Residue replacements in a minibinder against a DUF7710 domain-containing protein

The target was a bacterial DUF7710 domain-containing protein.

Target sequence: MIENIWIFNGADSRFASGAFDDIKKAEEWISTNKLTGTLTNYPVNIGVYHWAIENEFFSPKKKEHTSPEFIGKFSSASQEHFHYEEGKRG

Starting binder sequence: MSERERRLARLGDKLHEKYVDKGESFLGSQRDIYYDIDLDVFIIVTSTGLFIEDPENLIRHVEEHERRR

Folding the sequences together gives this model.
């Protein structure tokens, strides 16, 4: 069962361009193609907002923190992530 | 504006100066960092997206990053 997935977002890209269940495969693809962007770990079958609360990376304190707009936009620097420049970890 | 809110806004200004204006690396390539007083969160804008951080969690990240030097 896949519990985490690595998602690559290119610099200035609106959508992710790759999804990998193995960081070694993701990094090989990034290196071979000399990509610039961010590789981010996402939990599977739980949204990042709820993942962050479960792991105590975020504590809702205001009504706005439970609004659909806030939940849908949520992402956290506590997600494991790596930056790449021209295929190399930066 | 409360004293906590003033301190967080000043922290946001300092982080912006260091990691945006001076361009020091923190979470990749930061284009903006600020404290959103109405939402009581930090917003970090990068070339690939945006992070929303609990103030206490952001402070922890900053302290860890600065110790690695």
């Amino acid at each position: 069962m896949i519990e985490n997935i690595w998602i690559f977002n290119g610099a200035d890209s609106r959508f992710a361009s790759g999804a990998f269940d193995d960081i070694k495969k993701a990094e090989e693809w990034i290196s071979t193609n000399k990509l610039t962007g961010t590789l981010t770990n996402y939990p599977v079958n739980i949204g990042v907002y709820h993942w962050a609360i479960e792991n105590e990376f975020f504590s809702p304190k205001k009504k706005e923190h439970t609004s659909p707009e806030f939940i849908g936009k949520f992402s956290s620097a506590s997600q494991e992530h790596f930056h790449y420049e021209e295929g190399k970890r930066g | 504006m409360s004293e906590r809110e003033r301190r967080l806004a000043r922290l946001g200004d300092k982080l912006h100066e260091k990691y945006v204006d001076k361009g020091e690396s923190f979470l990749g390539s930061q284009r903006d960092i600020y404290y959103d007083i109405d939402l009581d969160v930090f917003i970090i804008v990068t070339s690939t997206g945006l992070f929303i951080e609990d103030p206490e969690n952001l402070i922890r990240h900053v302290e860890e990053h600065e110790r690695r030097r």

All structures and binding effects described here were predicted by computation rather than measured.

The binder bearing p.Ser47Asp was predicted to perform like the starting sequence, which remained the template, the best design so far. Both serine and aspartate at this loop position formed a backbone-to-backbone hydrogen bond with target Asp12, an interaction needing no particular side chain. Aspartate also touched target Ala11, without evident benefit.

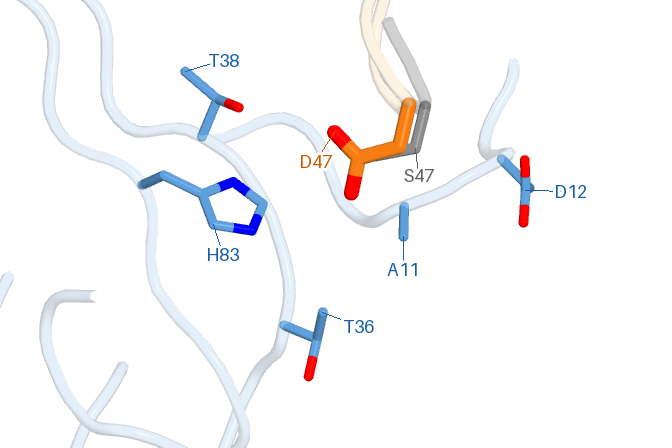
Binder p.Ser47Asp near target Ala11 and Asp12, with the old side chain gray, the new one orange and target residues blue. These views use one predicted model apiece and draw its polar contacts as dashes; the description keeps to bonds found in a majority of the models.

The replacement p.Glu53Tyr diminished predicted binding and was dropped. In the binder's third strand, Glu53 had hydrogen-bonded to target Ser76 and the backbone of target Ala77. The tyrosine design could not be placed reliably, so loss of those bonds was only a plausible explanation.

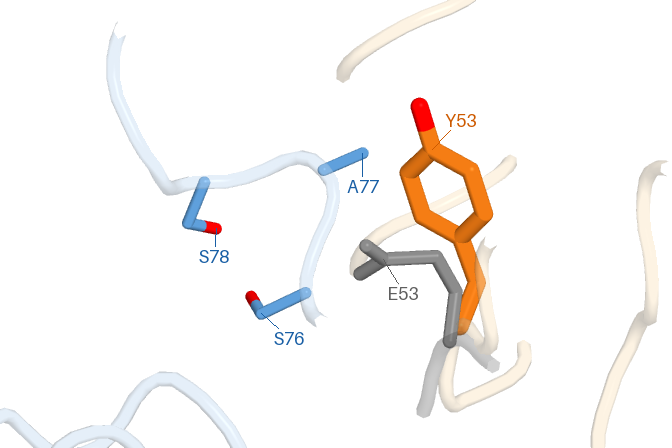
Binder p.Glu53Tyr with target Ser76, Ala77 and Ser78.

For p.Thr48Ser, no effect on affinity was expected, and the template stood. Binder loop residue Thr48 had rested against target Asn9, Gly37 and Thr38, hydrogen-bonding to the last. Serine gave up the packing but kept that bond and added one to the backbone of target Asn9, which may have compensated for the missing methyl group.

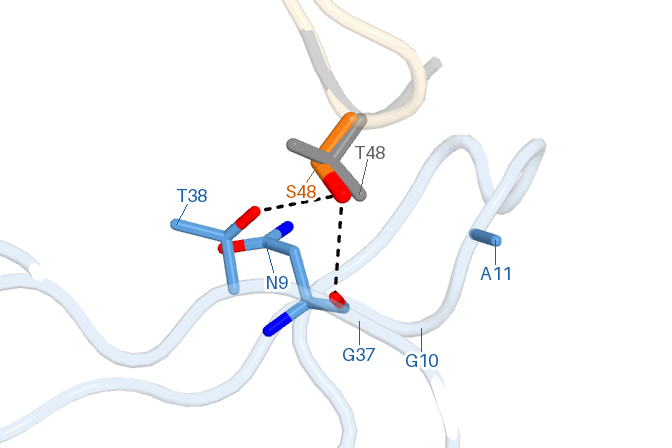
Binder p.Thr48Ser with target Asn9, Gly37 and Thr38.

With p.Ser47Asn, computed binding was essentially unchanged, and serine was retained. The main-chain hydrogen bond to target Asp12 persisted, again suggesting that this loop position contributed chiefly through its backbone.

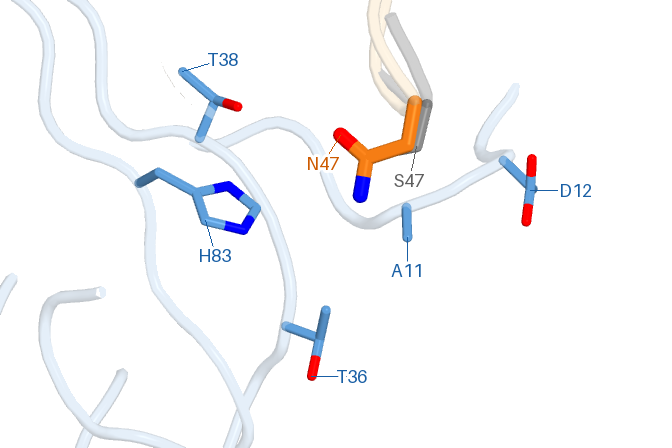
Binder p.Ser47Asn with target Ala11 and Asp12.

The design bearing p.Phe51Tyr outperformed the template in predicted binding and replaced it. In the third strand, phenylalanine had contacted target Ser76, Ala77 and His81, whereas tyrosine lay along target Ser75, Ser76 and Ala77. An aromatic ring with a polar tip may have suited these small, partly polar residues, although no new hydrogen bond appeared.

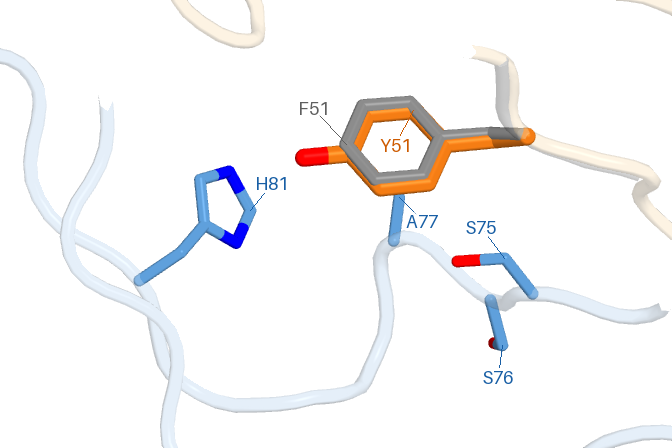
Binder p.Phe51Tyr with target Ser75, Ser76, Ala77 and His81.

When p.Thr48Leu was examined, modelled binding diminished, so threonine stayed. Leucine still touched target Asn9 and Thr38 but lost the Gly37 contact and the hydrogen bond to Thr38. Neighbouring binder Ser47 also lost its backbone bond to target Asp12. Given the tolerance of serine, the site appeared to favor a small side chain bearing a hydroxyl.

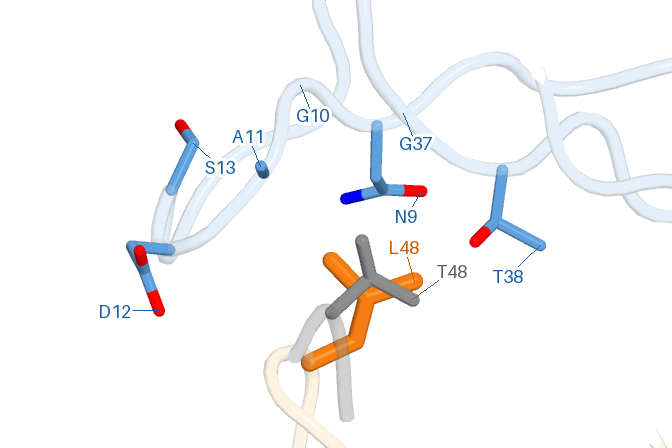
Binder p.Thr48Leu with target Asn9, Asp12, Gly37 and Thr38.

The expected effect of p.Asp38Glu on affinity was negligible, and it was not adopted. Either acid in this binder loop supported a backbone hydrogen bond with target Lys62, and the longer side chain found no new partner.

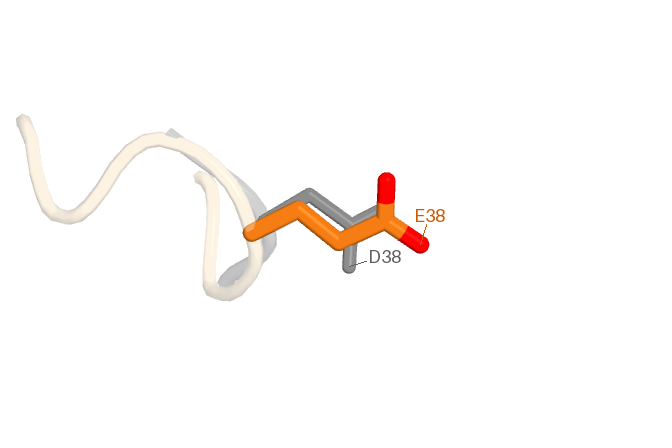
Binder p.Asp38Glu, with no target residue near enough to draw.

With p.Asn57Leu, predicted binding weakened, and the template was kept. In the binder's second helix, Asn57 had leaned against target Phe57 and hydrogen-bonded to target Ser78. Leucine preserved only the Phe57 contact, while binder Asp54 lost its hold on target Phe58 and Ser59. A new contact between binder Val41 and target Phe58 apparently did not offset these losses.

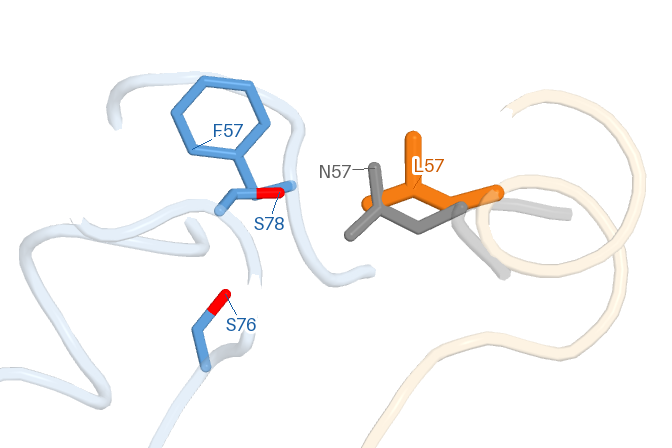
Binder p.Asn57Leu with target Phe57, Ser76 and Ser78.

The binder bearing p.Asn57Asp was predicted to underperform the template by a wide margin and was discarded. No dependable bound arrangement emerged, so contacts could not explain the result. Aspartate resembles asparagine in shape but adds a charge and lacks its hydrogen-bond donor, either of which might have mattered beside target Phe57 and Ser78.

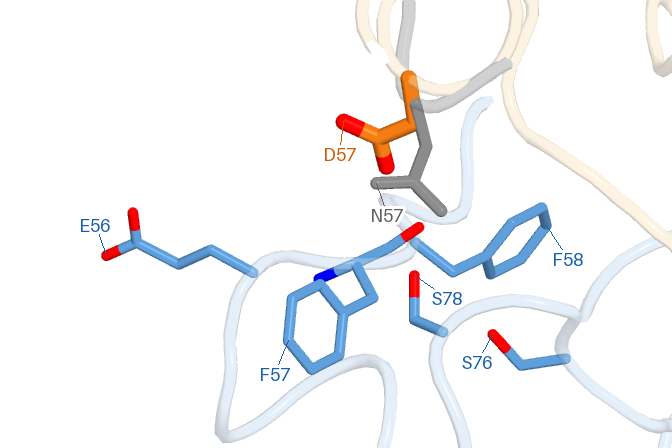
Binder p.Asn57Asp with target Glu56, Phe57 and Ser78.

The replacement p.Tyr51His reduced computed binding, and tyrosine was retained. Histidine touched and hydrogen-bonded to target Ser75 but no longer covered target Ser76 and Ala77, and binder Thr48 lost its contacts with target Gly37 and Thr38. Coverage by a larger ring seemed more valuable at this strand position than an added polar bond.

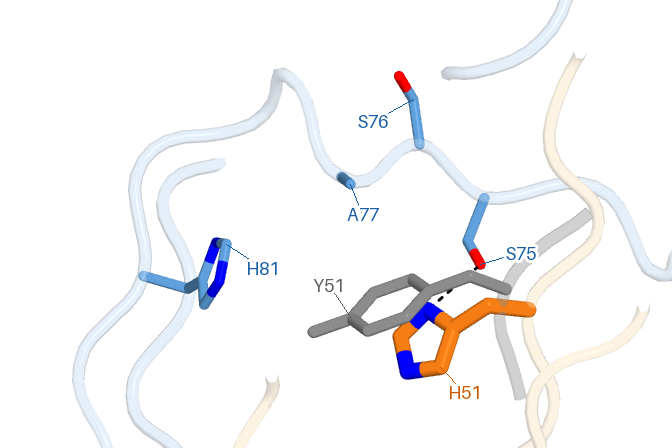
Binder p.Tyr51His with target Ser75, Ser76 and Ala77.

The effect of p.Leu39Tyr on predicted affinity was detrimental, leaving the template in place. Binder loop residue Leu39 had nestled among target Glu64, His65 and Phe70. Tyrosine kept the backbone hydrogen bond with His65 and touched the other residues, but no longer packed against the histidine. Its long, flat ring probably fitted this helical surface less well than branched leucine.

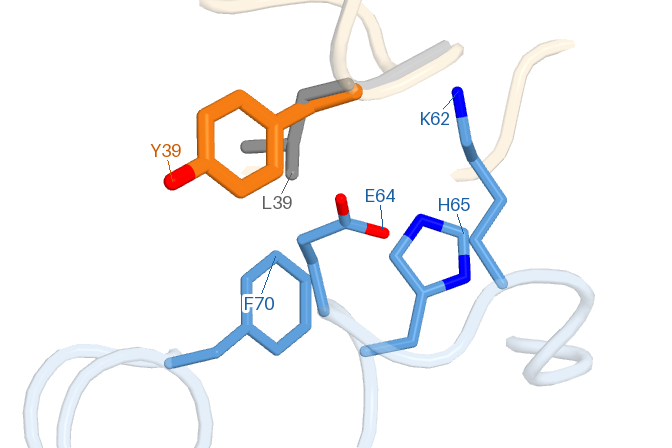
Binder p.Leu39Tyr with target Glu64, His65 and Phe70.

With p.Asp40Glu, modelled binding improved, and this design became the template. In the second strand, Asp40 had only grazed target Lys61, Lys62 and His65. Glutamate, longer by a methylene group, lay against Lys62 and formed a salt bridge with it, so reach was the likely advantage. Elsewhere, binder Val41 gained contact with target Phe58, while binder Asp54 lost its salt bridge to target Lys61.

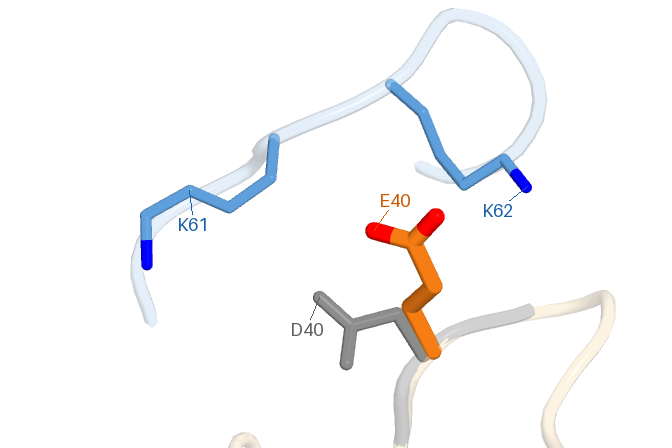
Binder p.Asp40Glu with target Lys61 and Lys62.

The design bearing p.Asn57Tyr fell far below the template in predicted binding and was set aside. In this template, Asn57 hydrogen-bonded to both target Ser78 and the backbone of target Phe57. Tyrosine instead bonded to the backbone of target Glu56 and spread over target Glu56, Phe57 and Phe58. Binder His61 also lost interactions with target Ala77 and Ser78, suggesting that the bulky ring disturbed the seating of the helix.

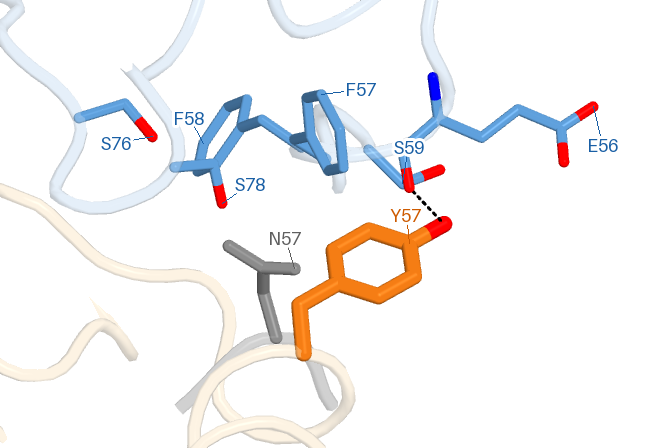
Binder p.Asn57Tyr with target Glu56, Phe57, Phe58 and Ser78.

When p.Asn57Glu was examined, computed binding declined, and asparagine again stayed. Glutamate touched target Phe57 but made neither of the amide's hydrogen bonds. Binder Glu53 also parted from target Ser76, and binder Leu39 from target Phe70. As with the other replacements here, the site appeared to prefer a compact, neutral group able to donate and accept hydrogen bonds.

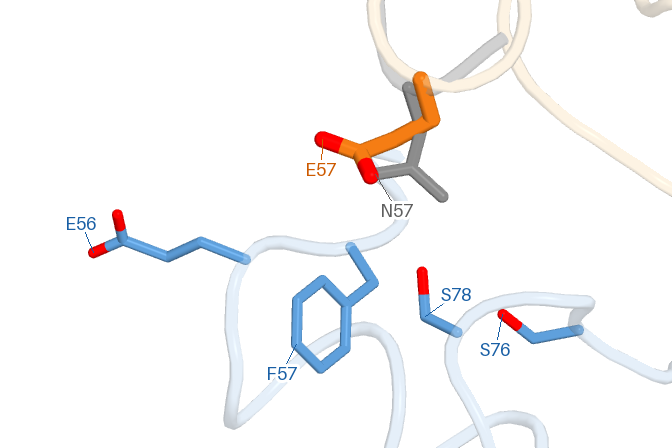
Binder p.Asn57Glu with target Phe57, Ser76 and Ser78.

The expected effect of p.His61Leu on affinity was beneficial, and it was carried into the template. In the second helix, histidine had contacted target Ala77 and Ser78, hydrogen-bonding to the serine. Leucine retained only the Ala77 contact, so the contacts alone did not explain the gain. A nonpolar side chain may have matched the alanine methyl group better and been easier to remove from water.

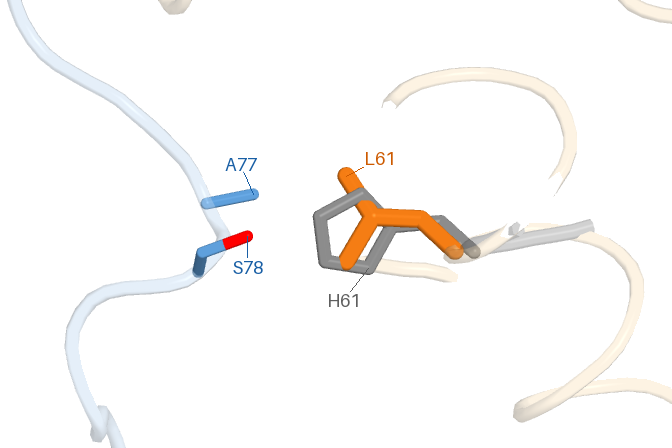
Binder p.His61Leu with target Ala77 and Ser78.

With p.Glu53Leu, predicted binding weakened sharply, and glutamate was kept. Leucine touched target Ala77 but lost the contact with target Ser76 and the hydrogen bonds to Ser76 and the Ala77 backbone. Adjacent binder Ile52 also lost contact with target Lys73. Together with the tyrosine result, this suggested that the carboxylate helped anchor the third strand.

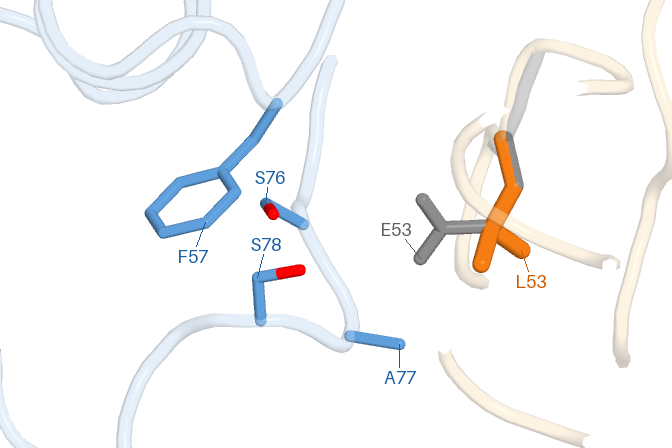
Binder p.Glu53Leu with target Ser76 and Ala77.

The binder bearing p.Asp38Lys was predicted to perform like the template and did not replace it. The backbone hydrogen bond with target Lys62 survived the charge reversal. As glutamate had also been tolerated, this loop side chain probably contributed little to the interface.

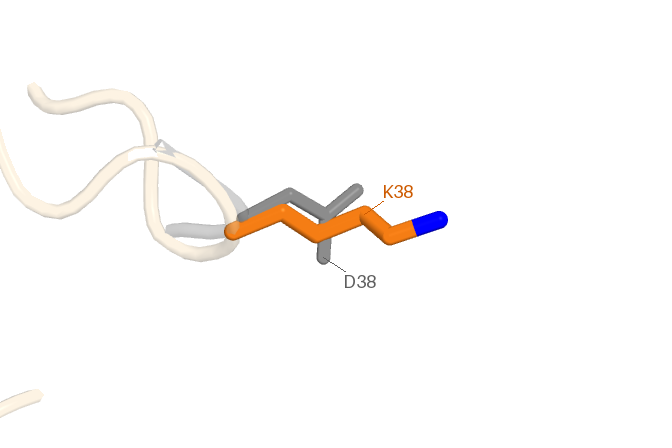
Binder p.Asp38Lys, with no target residue close enough to show.

The best design overall combined p.Asp40Glu, p.Phe51Tyr and p.His61Leu. It ranked far above the starting binder in predicted binding, and its interface was modelled with confidence.

Final binder sequence: MSERERRLARLGDKLHEKYVDKGESFLGSQRDIYYDIDLEVFIIVTSTGLYIEDPENLIRLVEEHERRR

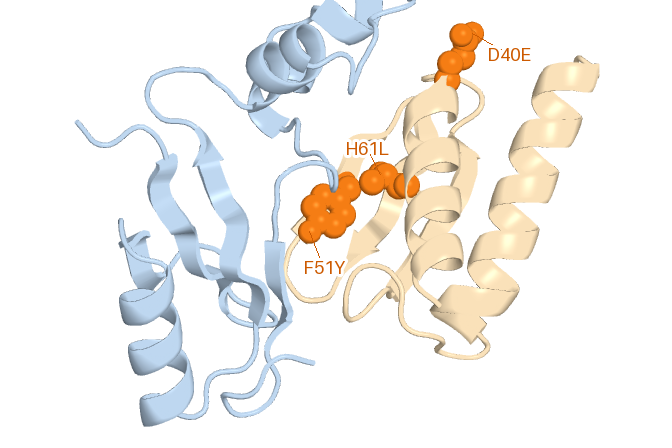
The final complex, with the target pale blue, the binder pale orange and the side chains of Glu40, Tyr51 and Leu61 as orange spheres.

Taken together, the predictions favored a binder that engaged the target loop from Ser75 to Ser78 with both polar and nonpolar groups. Binder Ile52 paired its backbone with target Ser75 and lay against target Phe70, Lys73 and Phe74. Around it, the preferred binder residues were tyrosine at 51 for aromatic coverage, glutamate at 53 and asparagine at 57 for hydrogen bonds, and leucine at 61 against target Ala77. On the flanks, the predictions favored leucine at 39, glutamate at 40 to reach target Lys62, and threonine or serine at 48 to bond with target Thr38. Binder positions 38 and 47, which made backbone bonds, tolerated every replacement tried. The predictions disfavored tyrosine at 39, leucine at 48, histidine at 51 and, above all, replacement of Glu53 or Asn57.